Scientist: The target is a DUF6455 domain-containing protein: MGIVERVGMRLERQSHLMSVMMERLGVDQERAGQEQLGLGLARAVRSCMFCHHSAECEEWLSAHGERQPEAGPEFCGNRRFFGAHS

The starting antibody Fv, with its heavy chain (HC) and light chain (LC) each numbered sequentially, is: VH: QVQLQQSGPRLVRPSQTLSLTCAISGDSVSSKYHLWSWIRQSPSRGLEWLGRTTLGFFGVNDYAVSVKSRITVNPDTSRNQFTLQLNSVTPEDTALYYCARMTIGDSDSLALYFDYWGQGTLVTVSS VL: QSALTQPASVSGSPGQSITISCTGTSSDVRDDYAVNWYQQHPDKAPKVLLYENSKRPSGVSSRFSGSKSGNTASLTISGLQAEDQADYHCSSLDSDGYPVFGGGTKLTVL

Predicted starting complex, target first:
Amino acid sequence: MGIVERVGMRLERQSHLMSVMMERLGVDQERAGQEQLGLGLARAVRSCMFCHHSAECEEWLSAHGERQPEAGPEFCGNRRFFGAHS
Amino acid sequence: QVQLQQSGPRLVRPSQTLSLTCAISGDSVSSKYHLWSWIRQSPSRGLEWLGRTTLGFFGVNDYAVSVKSRITVNPDTSRNQFTLQLNSVTPEDTALYYCARMTIGDSDSLALYFDYWGQGTLVTVSS
Amino acid sequence: QSALTQPASVSGSPGQSITISCTGTSSDVRDDYAVNWYQQHPDKAPKVLLYENSKRPSGVSSRFSGSKSGNTASLTISGLQAEDQADYHCSSLDSDGYPVFGGGTKLTVL
């Protein structure tokens, strides 16, 4: 079971964090996916898959539960991309 | 146990479209835990990642820059498979094509690797 | 030319240890990107041998070990056996987060 089980959990975790962040920041996912033939969203996905700030991301999202902040956190590598499509 | 079974034609003429299919057993093409990729191997370029699809995430595909103008990778949930279409092929596209399941590493690692591979399909592009 | 450089071939005798290197530039292989290793026997698909620099999947012998220092990763095979004769590929991510592979190393067991 080792490696496959464990790694599958990380993909789901990173996808969930990105989804919640985009929802929290009001990102229009369909519009973001249409820009540059999807290149921008694909780059954003890669950034979240390999993000070093997942724990900070979880903490930030917990602190901003019901409120839609004007800007994403400074540590987020996608903050400009999310801002441009919110 | 996860198994990937490939099918598709082995000879394609230049300028035509190369089409391959990868059938999945023991997992789902719509899994939220894994991604599904095509990789090819040739003597001149070695192993070369081509692209991936996903259905369990944001629904965005991602393709290698070298082929992105010509490639499409599509899931088929009803048959639990995914396909490769590579348009406008030339002899440079002659290679051994593999489908593979793609995954990322542990929570703090930046690793991306392919843990299950299809059997390979040698595709020749020639007149 | 591959972004990850491997020697084209290495050889060793049964019972010996050998090491295969995999080197990238810092712009193509970041210090924080892990390196993975695949073993490929003739006419077979590659099989993951090591992931995240040094981790072994279930069923891979402890004779296979790995390390990474800076932009160079190493695969070490101890106690060489005839069945270790194969091609070995390293892989990692480029600066844009895309998968890249080394050119491969043919190991001959003499």

Colleague: Every structure and outcome here is a computed prediction, with no laboratory measurement behind it.

Scientist: The first step is HC Arg52→Val, in CDR-H2, where the arginine only grazes target Val45 and Met49. What is the verdict?

Colleague: Highly detrimental in the prediction, with no reliable pose left. Such light contacts don't explain the loss, though the arginine may help support its loop.

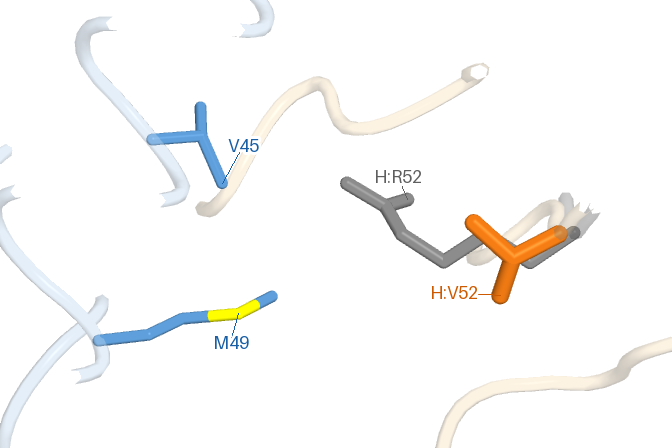
HC Arg52→Val is laid onto the earlier pose, with the old side chain gray, the new one orange, and target Val45 and Met49 blue. In every panel, a dashed line is a polar contact in that particular model; the description keeps to bonds found in a majority of the models.

Scientist: LC Tyr98, in CDR-L3, rests against target Arg46 and hydrogen-bonds to it. Where does LC Tyr98→Leu stand relative to the start?

Colleague: About level in predicted binding, so it isn't kept. Leucine still meets target Arg46 but loses the hydrogen bond. New contacts may compensate: the HC Gly56 backbone bonds to target Ser15, and HC Phe57 reaches target Gln14 and Val45.

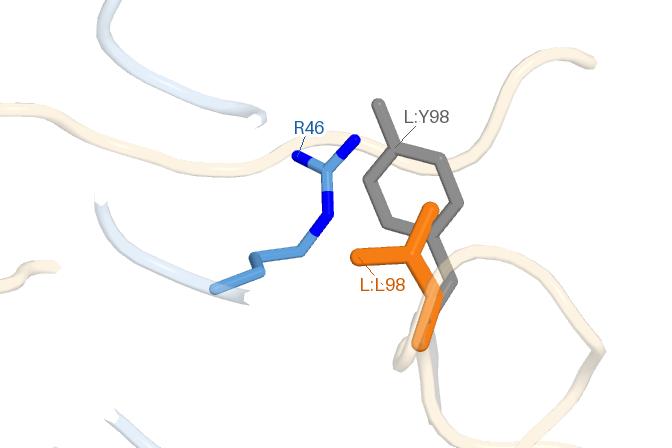
LC Tyr98→Leu is shown beside target Arg46.

Scientist: HC Phe58, in CDR-H2, lies against target Met18, Ser19, Met22 and Gln29. How would binding shift with HC Phe58→Tyr?

Colleague: It is expected to weaken sharply, and no convincing pose emerges. This methionine-rich patch may offer the added hydroxyl neither room nor a good hydrogen-bond partner.

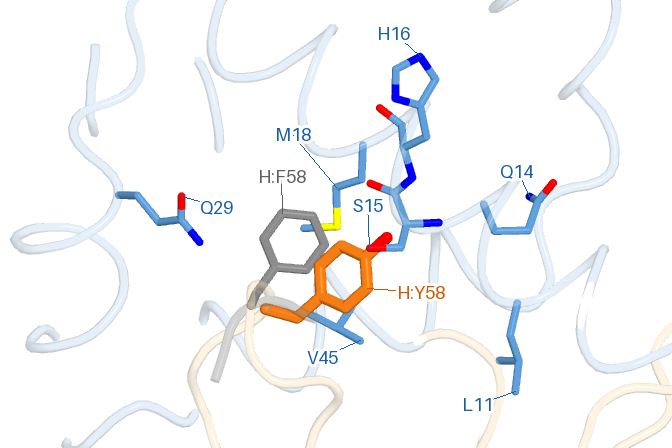
HC Phe58→Tyr is laid onto the earlier pose near target Ser15, Met18 and Gln29.

Scientist: LC Asp96, in CDR-L3, hydrogen-bonds through its backbone to target Arg46. Does LC Asp96→Tyr count as a gain of binding?

Colleague: No, it is predicted to lose heavily, with no dependable pose. A backbone bond needs no particular side chain, so the cause may be the bulky ring or the loss of negative charge near the arginine.

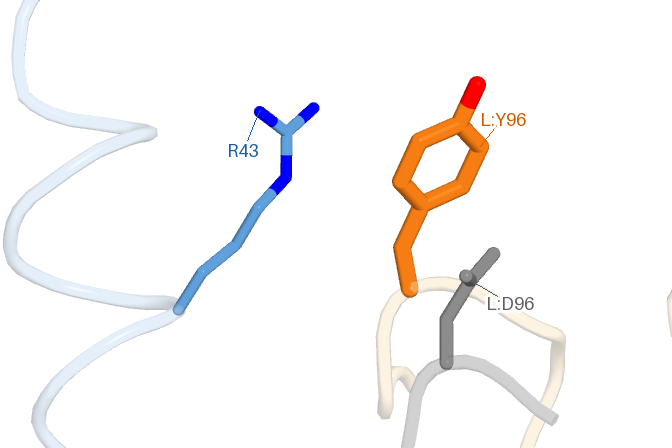
LC Asp96→Tyr is shown with target Arg43.

Scientist: HC Tyr33, in CDR-H1, covers target Gly8, Met9 and Glu12. What is the verdict on HC Tyr33→Ser?

Colleague: Strongly detrimental as modelled, and the binder can't be placed with confidence. Serine is probably too small to cover the surface that the ring does.

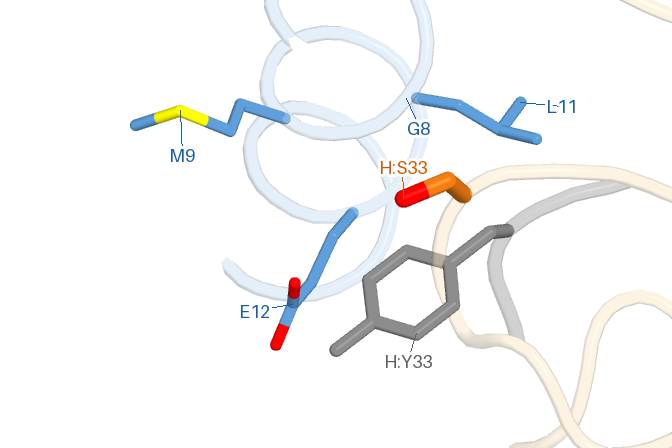
HC Tyr33→Ser is shown with target Gly8, Met9 and Glu12.

Scientist: HC Val60, in CDR-H2, touches target Leu41 and Ala42. Where does HC Val60→Pro stand?

Colleague: Far behind the start in predicted binding, without a settled pose. Proline is also small and nonpolar, but it restricts the backbone and lacks an amide hydrogen, which may distort this stretch of CDR-H2.

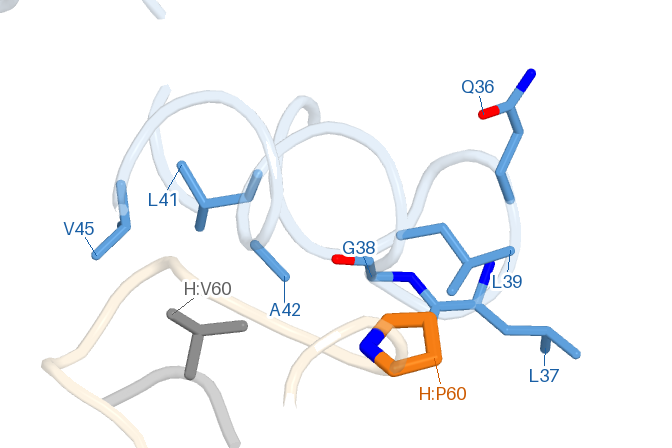
HC Val60→Pro is laid onto the earlier pose near target Leu41 and Ala42.

Scientist: Back to the LC tyrosine that bonds to target Arg46. How would binding shift with LC Tyr98→Asp?

Colleague: Predicted binding hardly shifts, and tyrosine stays. One might expect a salt bridge, but the aspartate makes no lasting target contact. The pose also differs, so this says little about the original interface.

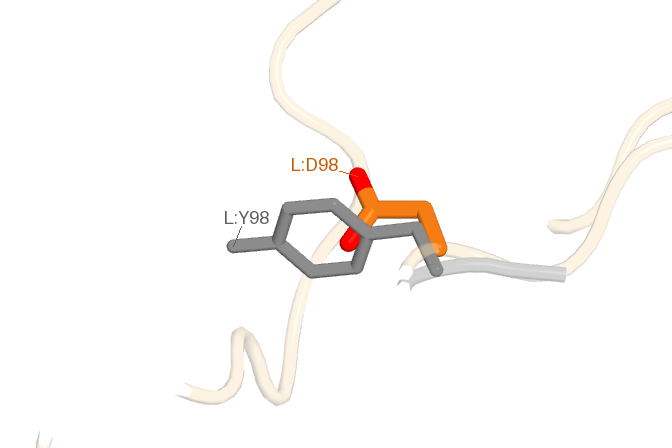
LC Tyr98→Asp is shown with the old binder laid onto the new pose and no target residue close enough to draw.

Scientist: Is HC Tyr33→Val a gain of binding? It again replaces the ring over target Gly8, Met9 and Glu12.

Colleague: No, the computed loss is large, and no trustworthy pose remains. Since serine and valine both fail, the position seems to need the reach or flat face of a ring.

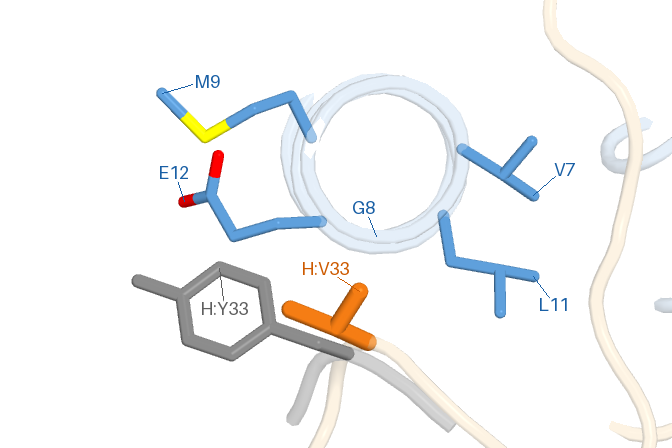
HC Tyr33→Val is laid onto the earlier pose near target Gly8, Met9 and Glu12.

Scientist: HC Ile104, in CDR-H3, sits among target Arg10, Leu11, Met49 and Phe50. What is the verdict on HC Ile104→Leu?

Colleague: Beneficial in the prediction, making this the best design so far. Leucine touches the same residues, while HC Phe57 gains contact with target Gln14, Val45 and Met49. Moving the side chain's branch away from the backbone may let the surfaces fit more closely.

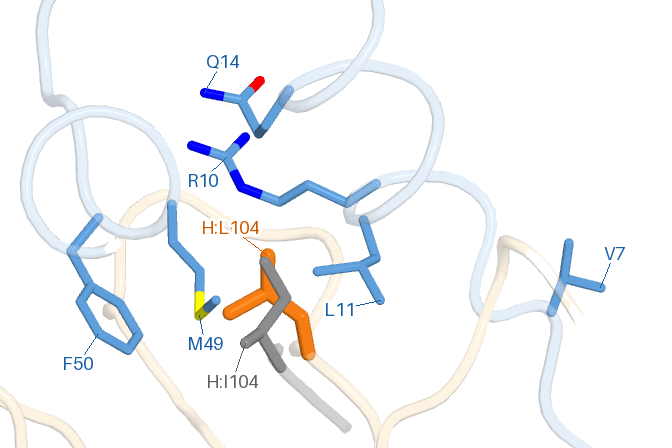
HC Ile104→Leu is shown among target Arg10, Leu11, Met49 and Phe50.

Scientist: Where does HC Gly105→Glu + LC Pro57→Ala + LC Asp96→Glu stand against that design? The CDR-H3 glycine skims target Arg10, the CDR-L2 proline has no stable target contact, and the aspartate's backbone bonds to target Arg46.

Colleague: Roughly level as modelled, so none is carried forward. HC Glu105 still only skims target Arg10, and LC Ala57 stays out of contact. LC Glu96 preserves both the backbone bond and the charge, which may be why it is tolerated where tyrosine isn't.

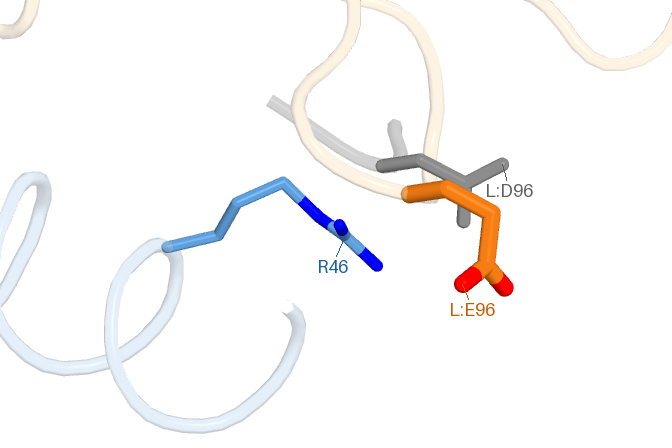
LC Asp96→Glu is shown beside target Arg46.

Scientist: How would binding shift with HC Leu112→Gly + LC Tyr51→Glu + LC Leu93→Val? The leucines, in CDR-H3 and CDR-L3, both press on target Phe50. The framework tyrosine has no persistent target contact at this point.

Colleague: It is predicted to strengthen, and all three changes are kept. LC Val93 still meets target Phe50, HC Gly112 hardly does, and LC Glu51 makes no steady contact. HC Leu35 and HC Arg52 now rest on target Met49, and the HC Ser107 backbone bonds to target Arg10. Less bulk around target Phe50 may let the loops settle, but no single change can take the credit.

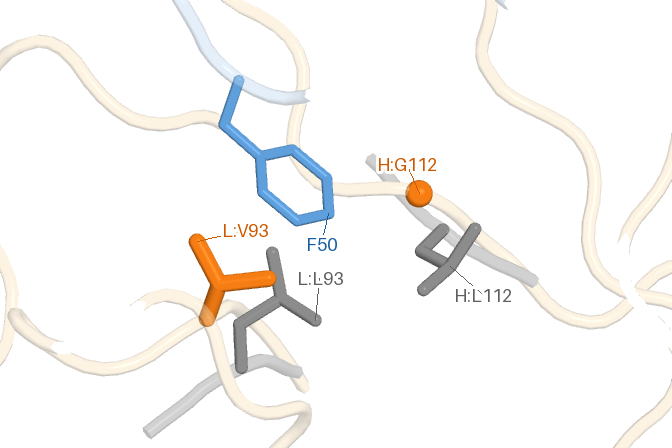
LC Leu93→Val + HC Leu112→Gly are shown around target Phe50.

Scientist: HC Phe57, in CDR-H2, is now surrounded by target Leu11, Gln14, Ser15, Met18, Val45 and Met49. Is HC Phe57→Tyr a gain of binding?

Colleague: No, predicted binding falls steeply, and the pose becomes uncertain. A snug, largely nonpolar pocket between helices probably has no place for a hydroxyl.

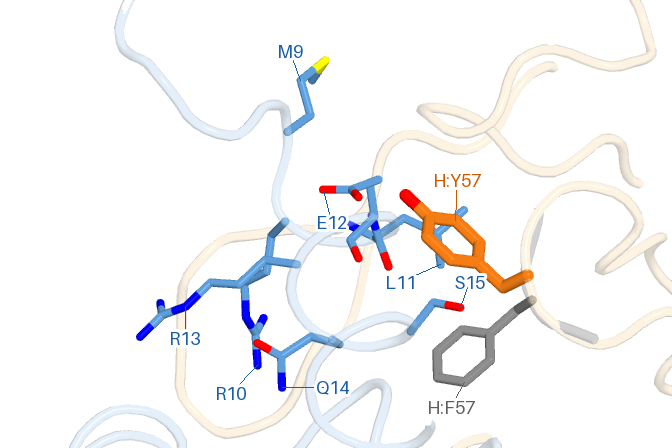
HC Phe57→Tyr is laid onto the earlier pose near target Leu11, Gln14 and Ser15.

Scientist: HC Leu110, in CDR-H3, only brushes target Arg10 and Phe50. What is the verdict on HC Leu110→Ser?

Colleague: Beneficial as computed, so it joins the best design so far. Serine itself just brushes target Phe50. Elsewhere, HC Phe57 reaches target Cys48, the HC Asp106 backbone bonds to target Arg10, and LC Tyr33 bonds to the backbone of target Phe50. HC Gly56 loses its bond to target Ser15, and HC Asp108 its salt bridge with target Arg13. Replacing an underused hydrophobic side chain may free the loop to sit better.

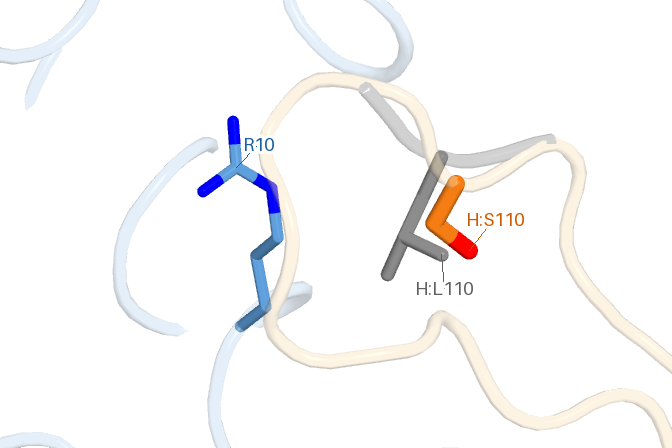
HC Leu110→Ser is shown near target Arg10.

Scientist: Besides that bond to target Arg10, HC Asp106 in CDR-H3 hydrogen-bonds to the backbone of target Gly8. Where does HC Asp106→His stand?

Colleague: About level with the best design so far in the prediction, so aspartate stays. Histidine keeps the backbone bond to target Arg10 and drops the one to target Gly8, which suggests the latter adds little.

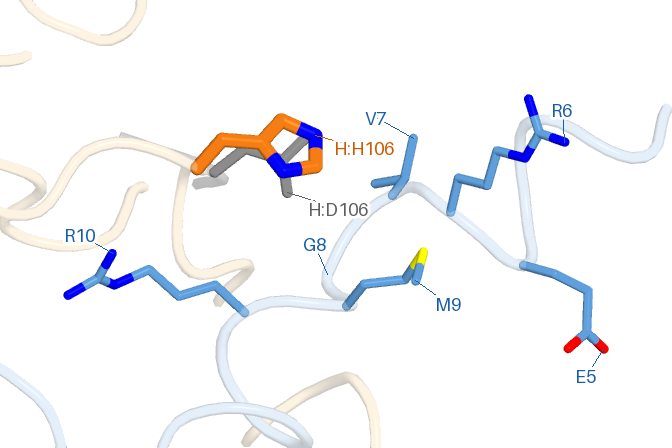
HC Asp106→His is shown with target Gly8 and Arg10.

Scientist: How would binding shift with HC Tyr33→His + HC Gly105→Glu + LC Tyr98→Phe? The HC tyrosine lies on target Met9 and Glu12, the glycine skims target Arg10, and the LC tyrosine leans on and bonds to target Arg46.

Colleague: Little shift is predicted, and the set isn't kept. HC His33 touches target Glu12, HC Glu105 skims target Arg10, and LC Phe98 meets target Arg46 without the bond. HC Met102 gains contact with target Phe50, while HC Arg52 leaves target Met49 and HC Asp106 loses its bond to target Arg10. Histidine's ring may supply what serine and valine lack.

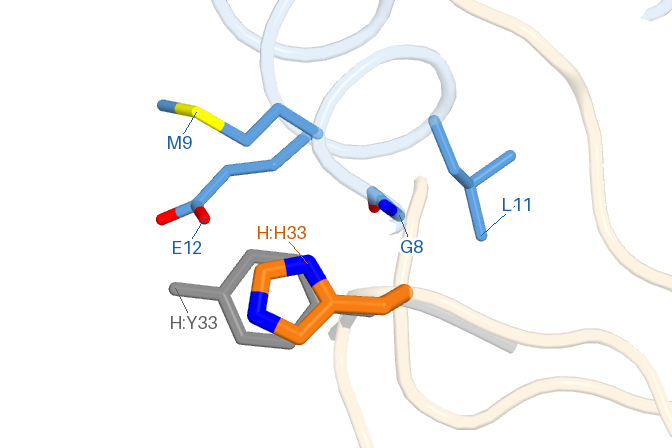
HC Tyr33→His is shown with target Met9 and Glu12.

Scientist: Is HC Gly105→Asp + HC Asp108→Gln + LC Tyr98→Ser a gain of binding? The CDR-H3 aspartate touches target His52 and bonds to it through its own backbone. The other two meet target Arg10 and Arg46 as before.

Colleague: No, the predicted loss is large, despite added contacts. HC Gln108 keeps its hold on target His52, touches target Arg10 and bonds to the backbones of target His53 and Ser54. HC Lys32 forms a salt bridge with target Glu12, HC Tyr33 reaches target Gly8, and HC Asp105 skims target Arg10. However, LC Ser98 scarcely reaches target Arg46, HC Arg52 comes close to that like charge, and HC Phe57 leaves target Cys48. Lost packing and repulsion at target Arg46 may outweigh the gains, though the changes can't be separated.

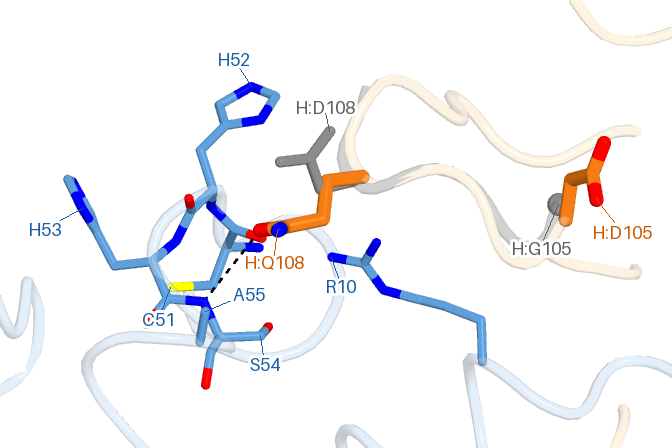
HC Asp108→Gln + HC Gly105→Asp are shown with target Arg10, His52, His53 and Ser54.

Scientist: What is the verdict on HC Leu104→Tyr, where leucine nestles against target Arg10, Leu11, Met49 and Phe50?

Colleague: Detrimental as modelled. Tyrosine has the same neighbours, but the HC Asp106 backbone bond to target Arg10 disappears. The larger ring may nudge CDR-H3 out of place.

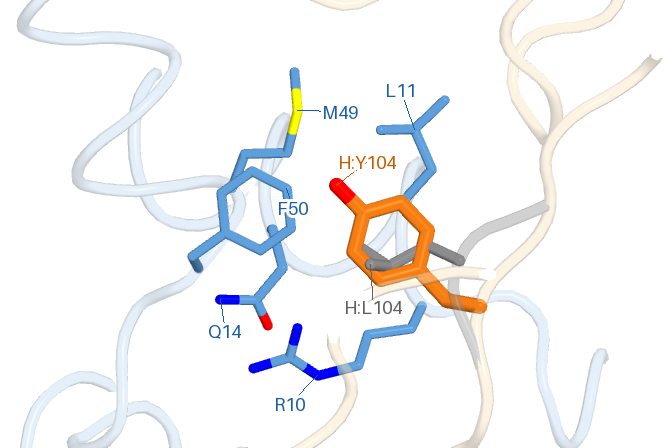
HC Leu104→Tyr is shown among target Arg10, Leu11, Met49 and Phe50.

Scientist: LC Gly97, in CDR-L3, makes only glancing contact with target Arg46 and Phe50. Where does LC Gly97→Tyr stand?

Colleague: About level in predicted binding, so glycine stays. The ring lies against target Arg46, Ser47 and Phe50, and the contacts don't explain why that brings no benefit.

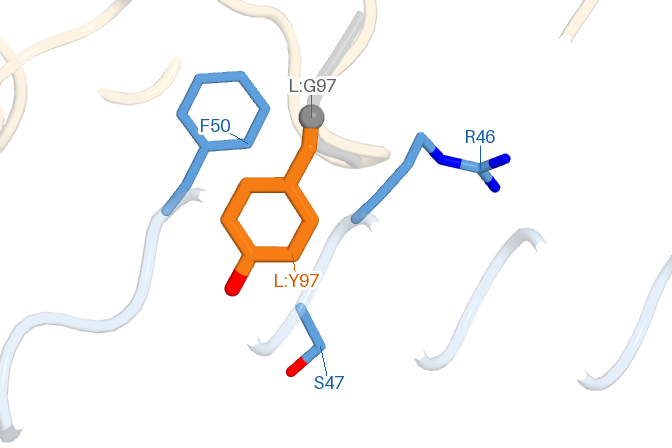
LC Gly97→Tyr is shown with target Arg46, Ser47 and Phe50.

Scientist: Which design is best overall?

Colleague: The one with HC Ile104→Leu + HC Leu110→Ser + HC Leu112→Gly + LC Tyr51→Glu + LC Leu93→Val. It ranks far above the start in predicted binding and has a confidently modelled interface. Its sequence is: VH: QVQLQQSGPRLVRPSQTLSLTCAISGDSVSSKYHLWSWIRQSPSRGLEWLGRTTLGFFGVNDYAVSVKSRITVNPDTSRNQFTLQLNSVTPEDTALYYCARMTLGDSDSSAGYFDYWGQGTLVTVSS VL: QSALTQPASVSGSPGQSITISCTGTSSDVRDDYAVNWYQQHPDKAPKVLLEENSKRPSGVSSRFSGSKSGNTASLTISGLQAEDQADYHCSSVDSDGYPVFGGGTKLTVL

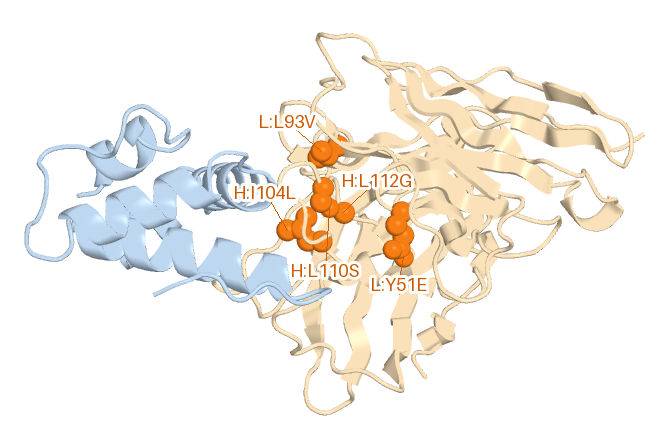
The final complex is shown with the target pale blue, the binder pale orange, and side chains that differ from the start as orange spheres.

Scientist: So what does this target want from a binder?

Colleague: The predictions favor closely fitted nonpolar side chains against its helices. That means HC Phe57 in the pocket by target Leu11, Met18 and Met49, HC Phe58 on target Met18 and Met22, HC Val60 on target Leu41 and Ala42, and HC Leu104 between target Leu11 and Phe50. They also favor a ring at HC position 33 and keeping HC Arg52.

Around target Arg46, they favor the HC Asp62 salt bridge and an acidic residue at LC position 96, while the LC Tyr98 hydrogen bond looks dispensable. Near target Phe50, smaller residues fare well: HC Ser110, and HC Gly112 with LC Val93 as part of a combined change. CDR-H3 backbone bonds hold target Arg10 and His52, with LC Asp32 and LC Tyr33 also engaging that histidine.

They disfavor tyrosine at HC positions 57, 58 and 104 or LC position 96, proline at HC position 60, and short side chains at HC position 33.